Biochemist: Which surface of the flagellar protein FlgN, from Spirochaetota, does this 86-residue minibinder cover?

The target sequence is: MSEKIAKLFKLIEEELELYQDLYFNEFDKGCLLFCHRLESFNERNEISRKIINALDVKIKEKRAIVDEFAKEFDDPDINIEKILKRVAEKRVEEYYRLRHNLESILKALSSLNEKNKVLLDTTYSVSKAILEGLTSSESLYTDKGSIKDNSYSTVSYNI

The starting binder is: MSNLSSEEKEIIKAKKEILNYLLPFFKTLLQFAKGQREIFELFLSNDETPDEEKESAKNRIKKTDKRIEELEELIAESKKELAELS

Computed backbone of the complex, before any changes:
Amino acid sequence: MSEKIAKLFKLIEEELELYQDLYFNEFDKGCLLFCHRLESFNERNEISRKIINALDVKIKEKRAIVDEFAKEFDDPDINIEKILKRVAEKRVEEYYRLRHNLESILKALSSLNEKNKVLLDTTYSVSKAILEGLTSSESLYTDKGSIKDNSYSTVSYNI
Amino acid sequence: MSNLSSEEKEIIKAKKEILNYLLPFFKTLLQFAKGQREIFELFLSNDETPDEEKESAKNRIKKTDKRIEELEELIAESKKELAELS
Repeated sequence: MSEKIAKLFKLIEEELELYQDLYFNEFDKGCLLFCHRLESFNERNEISRKIINALDVKIKEKRAIVDEFAKEFDDPDINIEKILKRVAEKRVEEYYRLRHNLESILKALSSLNEKNKVLLDTTYSVSKAILEGLTSSESLYTDKGSIKDNSYSTVSYNI
Repeated sequence: MSNLSSEEKEIIKAKKEILNYLLPFFKTLLQFAKGQREIFELFLSNDETPDEEKESAKNRIKKTDKRIEELEELIAESKKELAELS
């Protein structure tokens, strides 16, 4: 029983760390959009996918532990809060702090994802307008080397 | 300032845009670090927290305090630079 409780806390802490890693990566994606580095942005999407997959594993492990308690207490509606109040009351405040930080990270991630969507839509619209407004769209692509950006291949131009 | 070239005005605008993008990120990271520190202090003060987790929390507080100091410095420098560009 105390071994399962320690595992629950470890899983929640690991989730927090993974959400922070995701927040960093999503911020890096925004920086790449801001700098018009769409190739690197797509590479960062793969890193986000791997982090999300790791999160799914942790969430499933947590659910399995909760399901064990639900069976033990004959309570199909049991959750982590109810479990802790029954068997680890003195650790409930630690759980509330972890839960609060998790909610805060999720809110920050949602806000950042909205910002990155706006940046992506803007970058795409500017790139489309440039391509439609130019007489040699193929030449523009092949002639674009950024003096300050060595990784551009599809969306760049010198002003 | 009204005599700045068009190029100089564009550089200032870009610097402001970068700083306005970075500042909320640094502030959010600072909020996360402070929240984590609060949890680690809770672990240390709670007799029911396993000894392994208390030992880990001691080390993580040290790393977190350094991270908080670095973020506070980055925020202060970014705010100063943004004010100078106004």

Structural biologist: It covers a long helical face, running from an aromatic patch at the target's Tyr23, Phe27 and Phe34 to a charged region around Glu13, Arg91, Glu94 and Arg97. The binder's first helix lies along it, helped by a loop and a second helix. Every structure and outcome here is computed rather than measured.

Biochemist: What does the first round, I39V, do?

Structural biologist: It is predicted to be beneficial. In the binder's first helix, isoleucine rests against the target's Arg97, Leu98 and Asn101. Valine, one carbon smaller, keeps the first two, while binder Phe32 gains target Gln20 and binder Glu38 settles against Arg97. The smaller side chain may let the helix seat better. This becomes the working design.

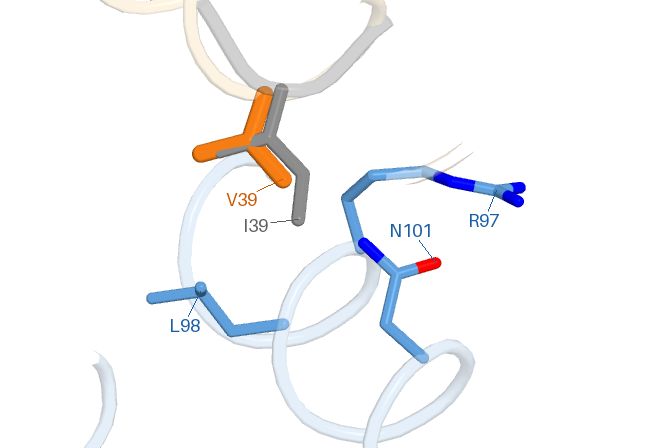
I39V beside target Arg97, Leu98 and Asn101, with the old side chain gray, the new one orange and target residues blue. Throughout, dashed lines are the polar contacts of just the one model drawn; the text follows the consensus of the predictions, so the two can differ.

Biochemist: What about F32L, G35R and E53D together?

Structural biologist: The calculation strongly disfavors them. Beforehand, binder Phe32 sits among target Gln20, Tyr23, Ile105 and Ala108, the backbone of binder Gly35 hydrogen-bonds to target Asn101, and binder Glu53 pairs with target Arg91. The variant cannot be placed reliably, so I cannot describe new contacts or single out one mutation.

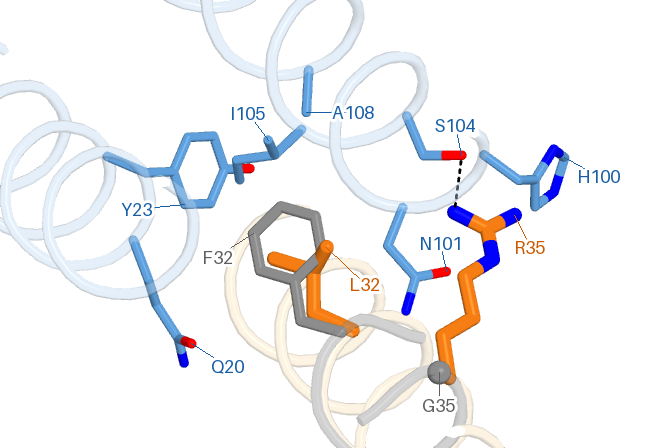
F32L and G35R near target Gln20, Tyr23, Asn101 and Ile105.

Biochemist: And R60K, in the second helix?

Structural biologist: That is predicted to be neutral. Lysine makes the same salt bridges as arginine to the target's Glu13 and Glu17, suggesting that either positive side chain serves. The working design keeps arginine.

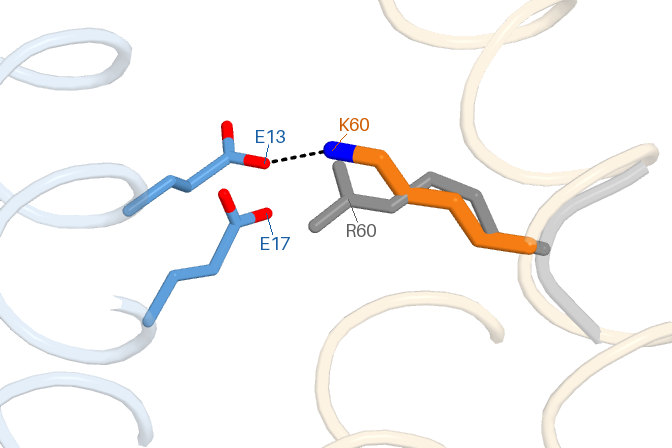
R60K with target Glu13 and Glu17.

Biochemist: How does L42V fare with E53D?

Structural biologist: The pair is expected to reduce affinity sharply. Binder Leu42 lies across target Glu93, Glu94 and Arg97, and both mutations shorten a side chain facing this charged region. Lost reach is plausible, but there is no dependable arrangement of the variant to check. Neither is kept.

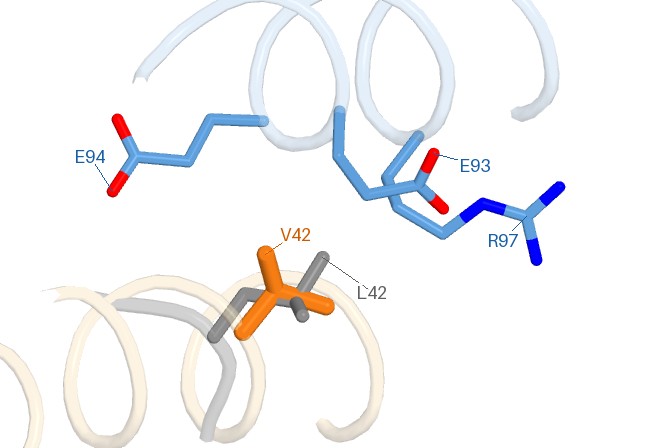
L42V with target Glu93, Glu94 and Arg97.

Biochemist: What happens with T28V?

Structural biologist: The modelled interface deteriorates, so threonine stays. Valine swaps a hydroxyl for a methyl, yet both residues touch the target's Tyr23. Farther along, binder Glu38 stops packing against target Arg97. These contacts offer no clear explanation.

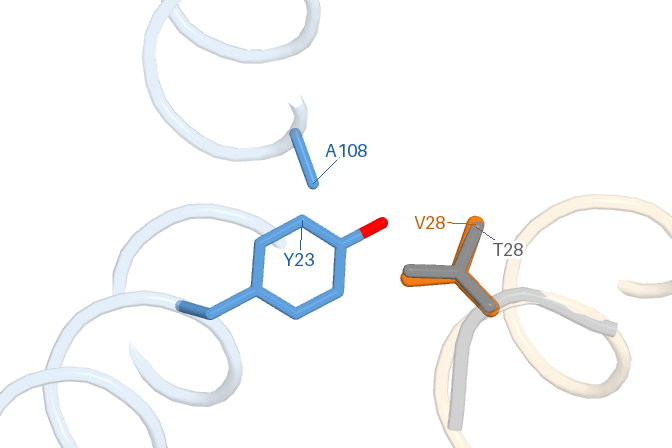
T28V beside target Tyr23 and Ala108.

Biochemist: And I11A?

Structural biologist: It is favored by the calculation and joins the working design. Neither side chain, early in the first helix, makes lasting contact with the target, so the reason is unclear. Packing between binder Glu38 and target Arg97 disappears here too, which makes that contact a poor guide to outcome.

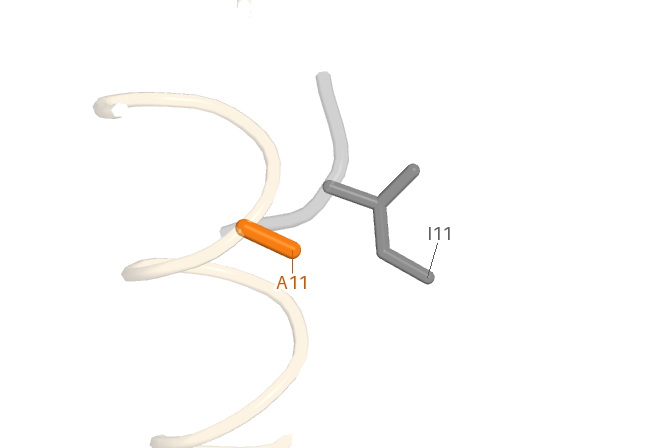
I11A, with no target residue near enough to draw.

Biochemist: What comes of F32Y with G35H?

Structural biologist: They are predicted to weaken binding greatly and are dropped. Binder Tyr32 holds on to target Ile105 but loses Gln20, Tyr23 and Ala108. Histidine only grazes target His100 and Asn101, without glycine's backbone hydrogen bond, and binder Leu42 loses target Arg97. Added bulk at either position may hold the helix away from the surface.

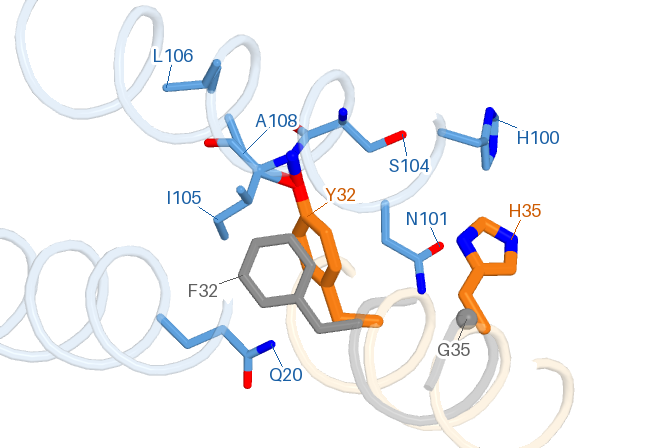
F32Y and G35H near target Gln20, His100, Asn101 and Ile105.

Biochemist: How about P24E, E38I and F43L?

Structural biologist: Together they are predicted to be highly deleterious, and none carries forward. Binder position 24 remains peripheral. Binder Ile38 replaces a salt bridge to target Arg97 with simple packing, and Leu43 keeps target Glu94 but misses Glu13. Binder Thr28 gains a hydrogen bond to target Tyr23, but the target's Glu94 loses both packing from binder Leu42 and a hydrogen bond from binder Asn46. Loosening around the charged region is a likely cost.

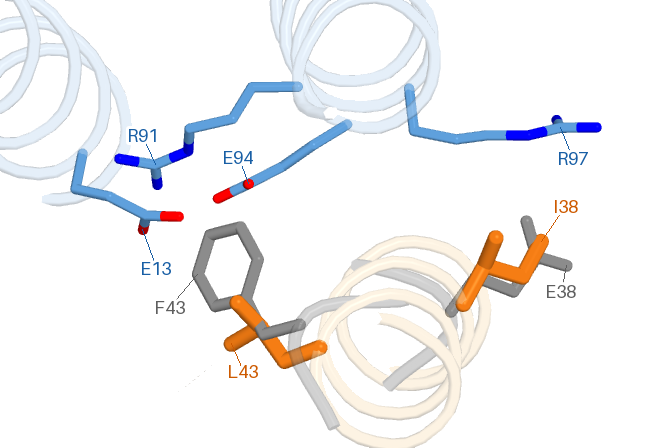
F43L and E38I with target Glu13, Arg91, Glu94 and Arg97.

Biochemist: What does F32R do alongside G35M?

Structural biologist: That combination is heavily disfavored by the calculation and is set aside. No trustworthy placement emerges. My inference is that a charge suits phenylalanine's partly hydrophobic site poorly, or that methionine crowds the spot where glycine approaches target Asn101.

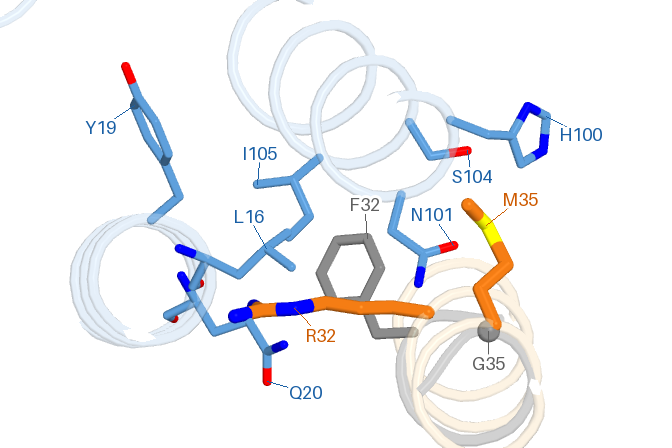
F32R and G35M laid onto the earlier design's pose, near target Leu16, Gln20, Asn101 and Ile105.

Biochemist: And the round with E17D, F32A and R60I?

Structural biologist: It is expected to reduce affinity severely, leaving the working design unchanged. Binder Glu17 only brushes target Phe34, but the other mutations remove a well-packed ring and the charge that pairs with target Glu13 and Glu17. Either loss could matter, though the variant's position is too uncertain to tell.

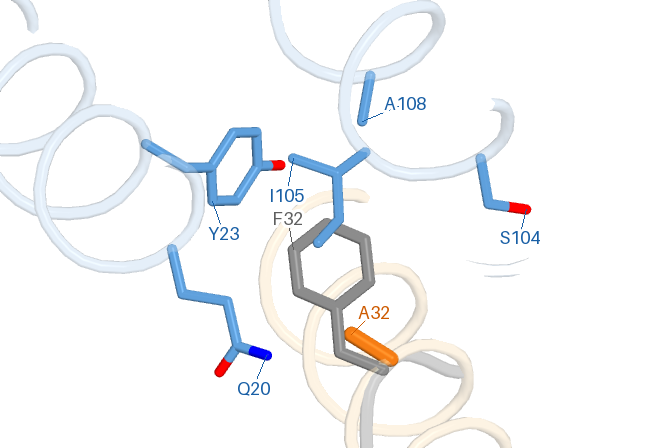
F32A laid onto the earlier design's pose, with target Gln20, Tyr23, Ile105 and Ala108.

Biochemist: What about Y21F, F25Q and V39I?

Structural biologist: These are predicted to weaken binding and are not retained. Binder Phe21 stays on the aromatic patch but lacks the hydroxyl that bonds to target Asn116. Binder Gln25 hydrogen-bonds to target Tyr23 and keeps Phe27, while losing Phe24. Isoleucine regains target Asn101, reversing the favorable first round. That reversal may contribute, as may binder Phe32 slipping off target Tyr23.

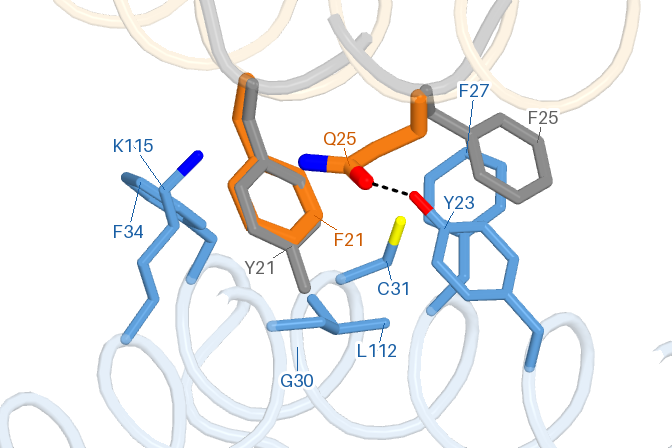
Y21F and F25Q among target Tyr23, Phe27, Cys31, Phe34 and Leu112.

Biochemist: How does E17L turn out?

Structural biologist: The modelled interface is essentially unchanged. Leucine, like glutamate, merely skims the target's Phe34, so a hydrophobic side chain seems to have little to grip here. Glutamate remains.

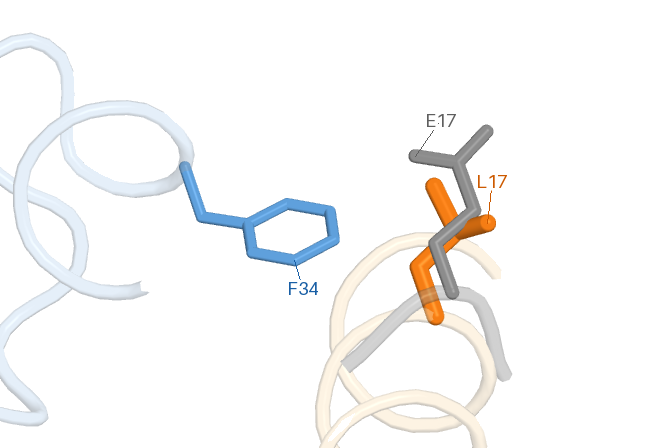
E17L beside target Phe34.

Biochemist: And V39Y?

Structural biologist: It is predicted to be deleterious. Tyrosine keeps target Leu98, gives up Arg97, and reaches Glu94 and Glu13, hydrogen-bonding to the latter. Meanwhile binder Phe43 loses both of those glutamates. The larger ring apparently gains contacts at its neighbor's expense, so valine stays.

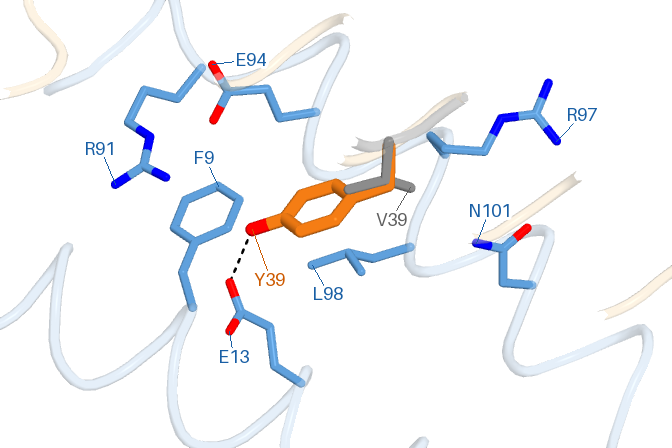
V39Y with target Glu13, Glu94, Arg97 and Leu98.

Biochemist: What is the result for E53I?

Structural biologist: The modelled interface deteriorates badly. Binder Glu53, in the second helix, lies near the like-charged target Glu13 but forms a salt bridge with target Arg91. Isoleucine makes no persistent contact, and in the binder's loop, Asn46 packing and the Thr49 hydrogen bond to target Glu94 both vanish. The bridge seems to outweigh any repulsion and may steady the loop. Glutamate is kept.

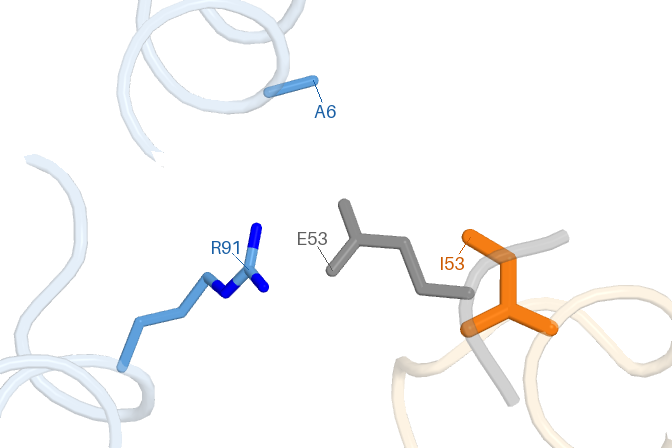
E53I near target Ala6 and Arg91.

Biochemist: How do F25N, L42M and E81Q fare?

Structural biologist: They are expected to enhance affinity, and all three enter the working design. Binder Asn25 gives up target Phe24, keeps Phe27 and hydrogen-bonds to Tyr23, while binder Phe26 and Leu29 close in on Phe27. Flexible methionine covers the same target residues as leucine, Glu93, Glu94 and Arg97, whose side chains offer hydrocarbon surface despite their charges. Binder position 81 has no stable target contact either way. No single mutation can take the credit.

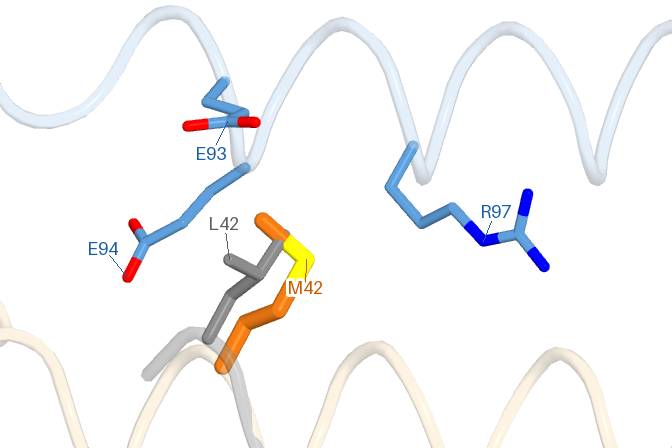
L42M against target Glu93, Glu94 and Arg97.

Biochemist: What about L22M with A33D?

Structural biologist: The pair is predicted to strengthen binding and is carried forward. Binder Met22 keeps target Phe27 and trades Val155 for Cys31. Binder Asp33 hydrogen-bonds to target Gln20, where alanine has no regular partner. Binder Phe32 also shifts from target Tyr23 and Ala108 toward Leu16 and Asn101. The new bond, the repacking or both could be responsible.

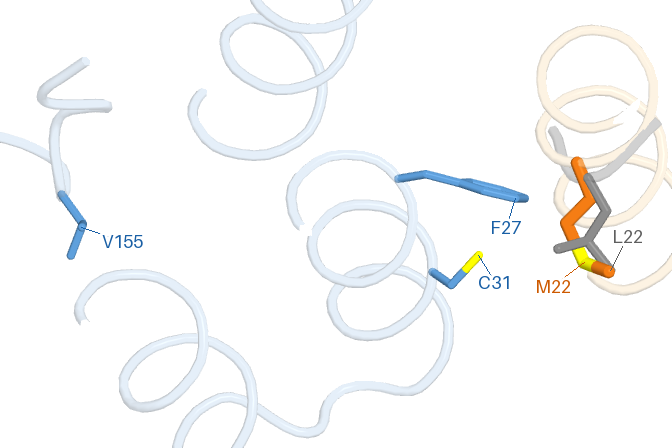
L22M with target Phe27, Cys31 and Val155.

Biochemist: And T28I?

Structural biologist: This one is predicted to be neutral, so threonine remains. Isoleucine keeps target Tyr23 and adds Ala108, and binder Glu17 now rests on target Phe34. Given valine's poorer showing, extra packing might just offset losing the hydroxyl, though the two rounds start from different designs.

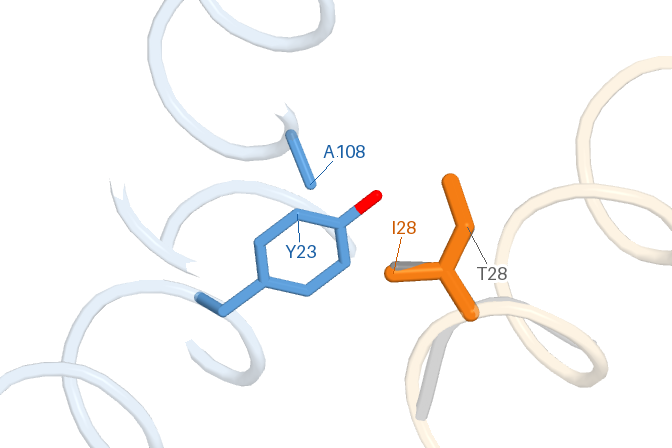
T28I beside target Tyr23 and Ala108.

Biochemist: Which design comes out best overall?

Structural biologist: The one carrying I11A, L22M, F25N, A33D, I39V, L42M and E81Q. The calculation favors it by a wide margin over the start, and its interface is predicted with confidence.

Its sequence is: MSNLSSEEKEAIKAKKEILNYMLPNFKTLLQFDKGQREVFEMFLSNDETPDEEKESAKNRIKKTDKRIEELEELIAESKKQLAELS

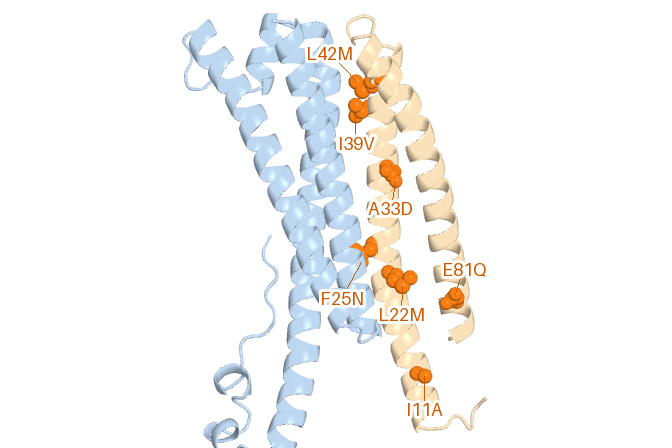
The whole final complex, with the target pale blue, the binder pale orange and side chains that differ from the start as orange spheres.

Biochemist: So what does this target want from a binder?

Structural biologist: The predictions favor a helix that covers the aromatic patch with binder Ile18, Tyr21, Met22, Phe26 and Leu29. Polar partners fit alongside, with binder Asn25 bonding to target Tyr23 and binder Asp33 to target Gln20, though neither is tested alone. Midway along the binder's helix, the favored arrangement is Phe32, a tiny Gly35 and a compact Val39, followed by Met42 and Phe43. At the charged end, the predictions favor binder Glu53 opposite target Arg91, hydrogen bonds from the loop's Asn46 and Thr49 to target Glu94, and arginine or lysine at binder position 60 facing target Glu13 and Glu17.

They disfavor enlarging binder Val39, replacing Glu53 with isoleucine, and putting valine at position 28. Every combination that replaces binder Phe32 or Gly35, or shrinks position 42 or 43, also fares much worse, so those changes are best avoided even though their individual costs are unknown.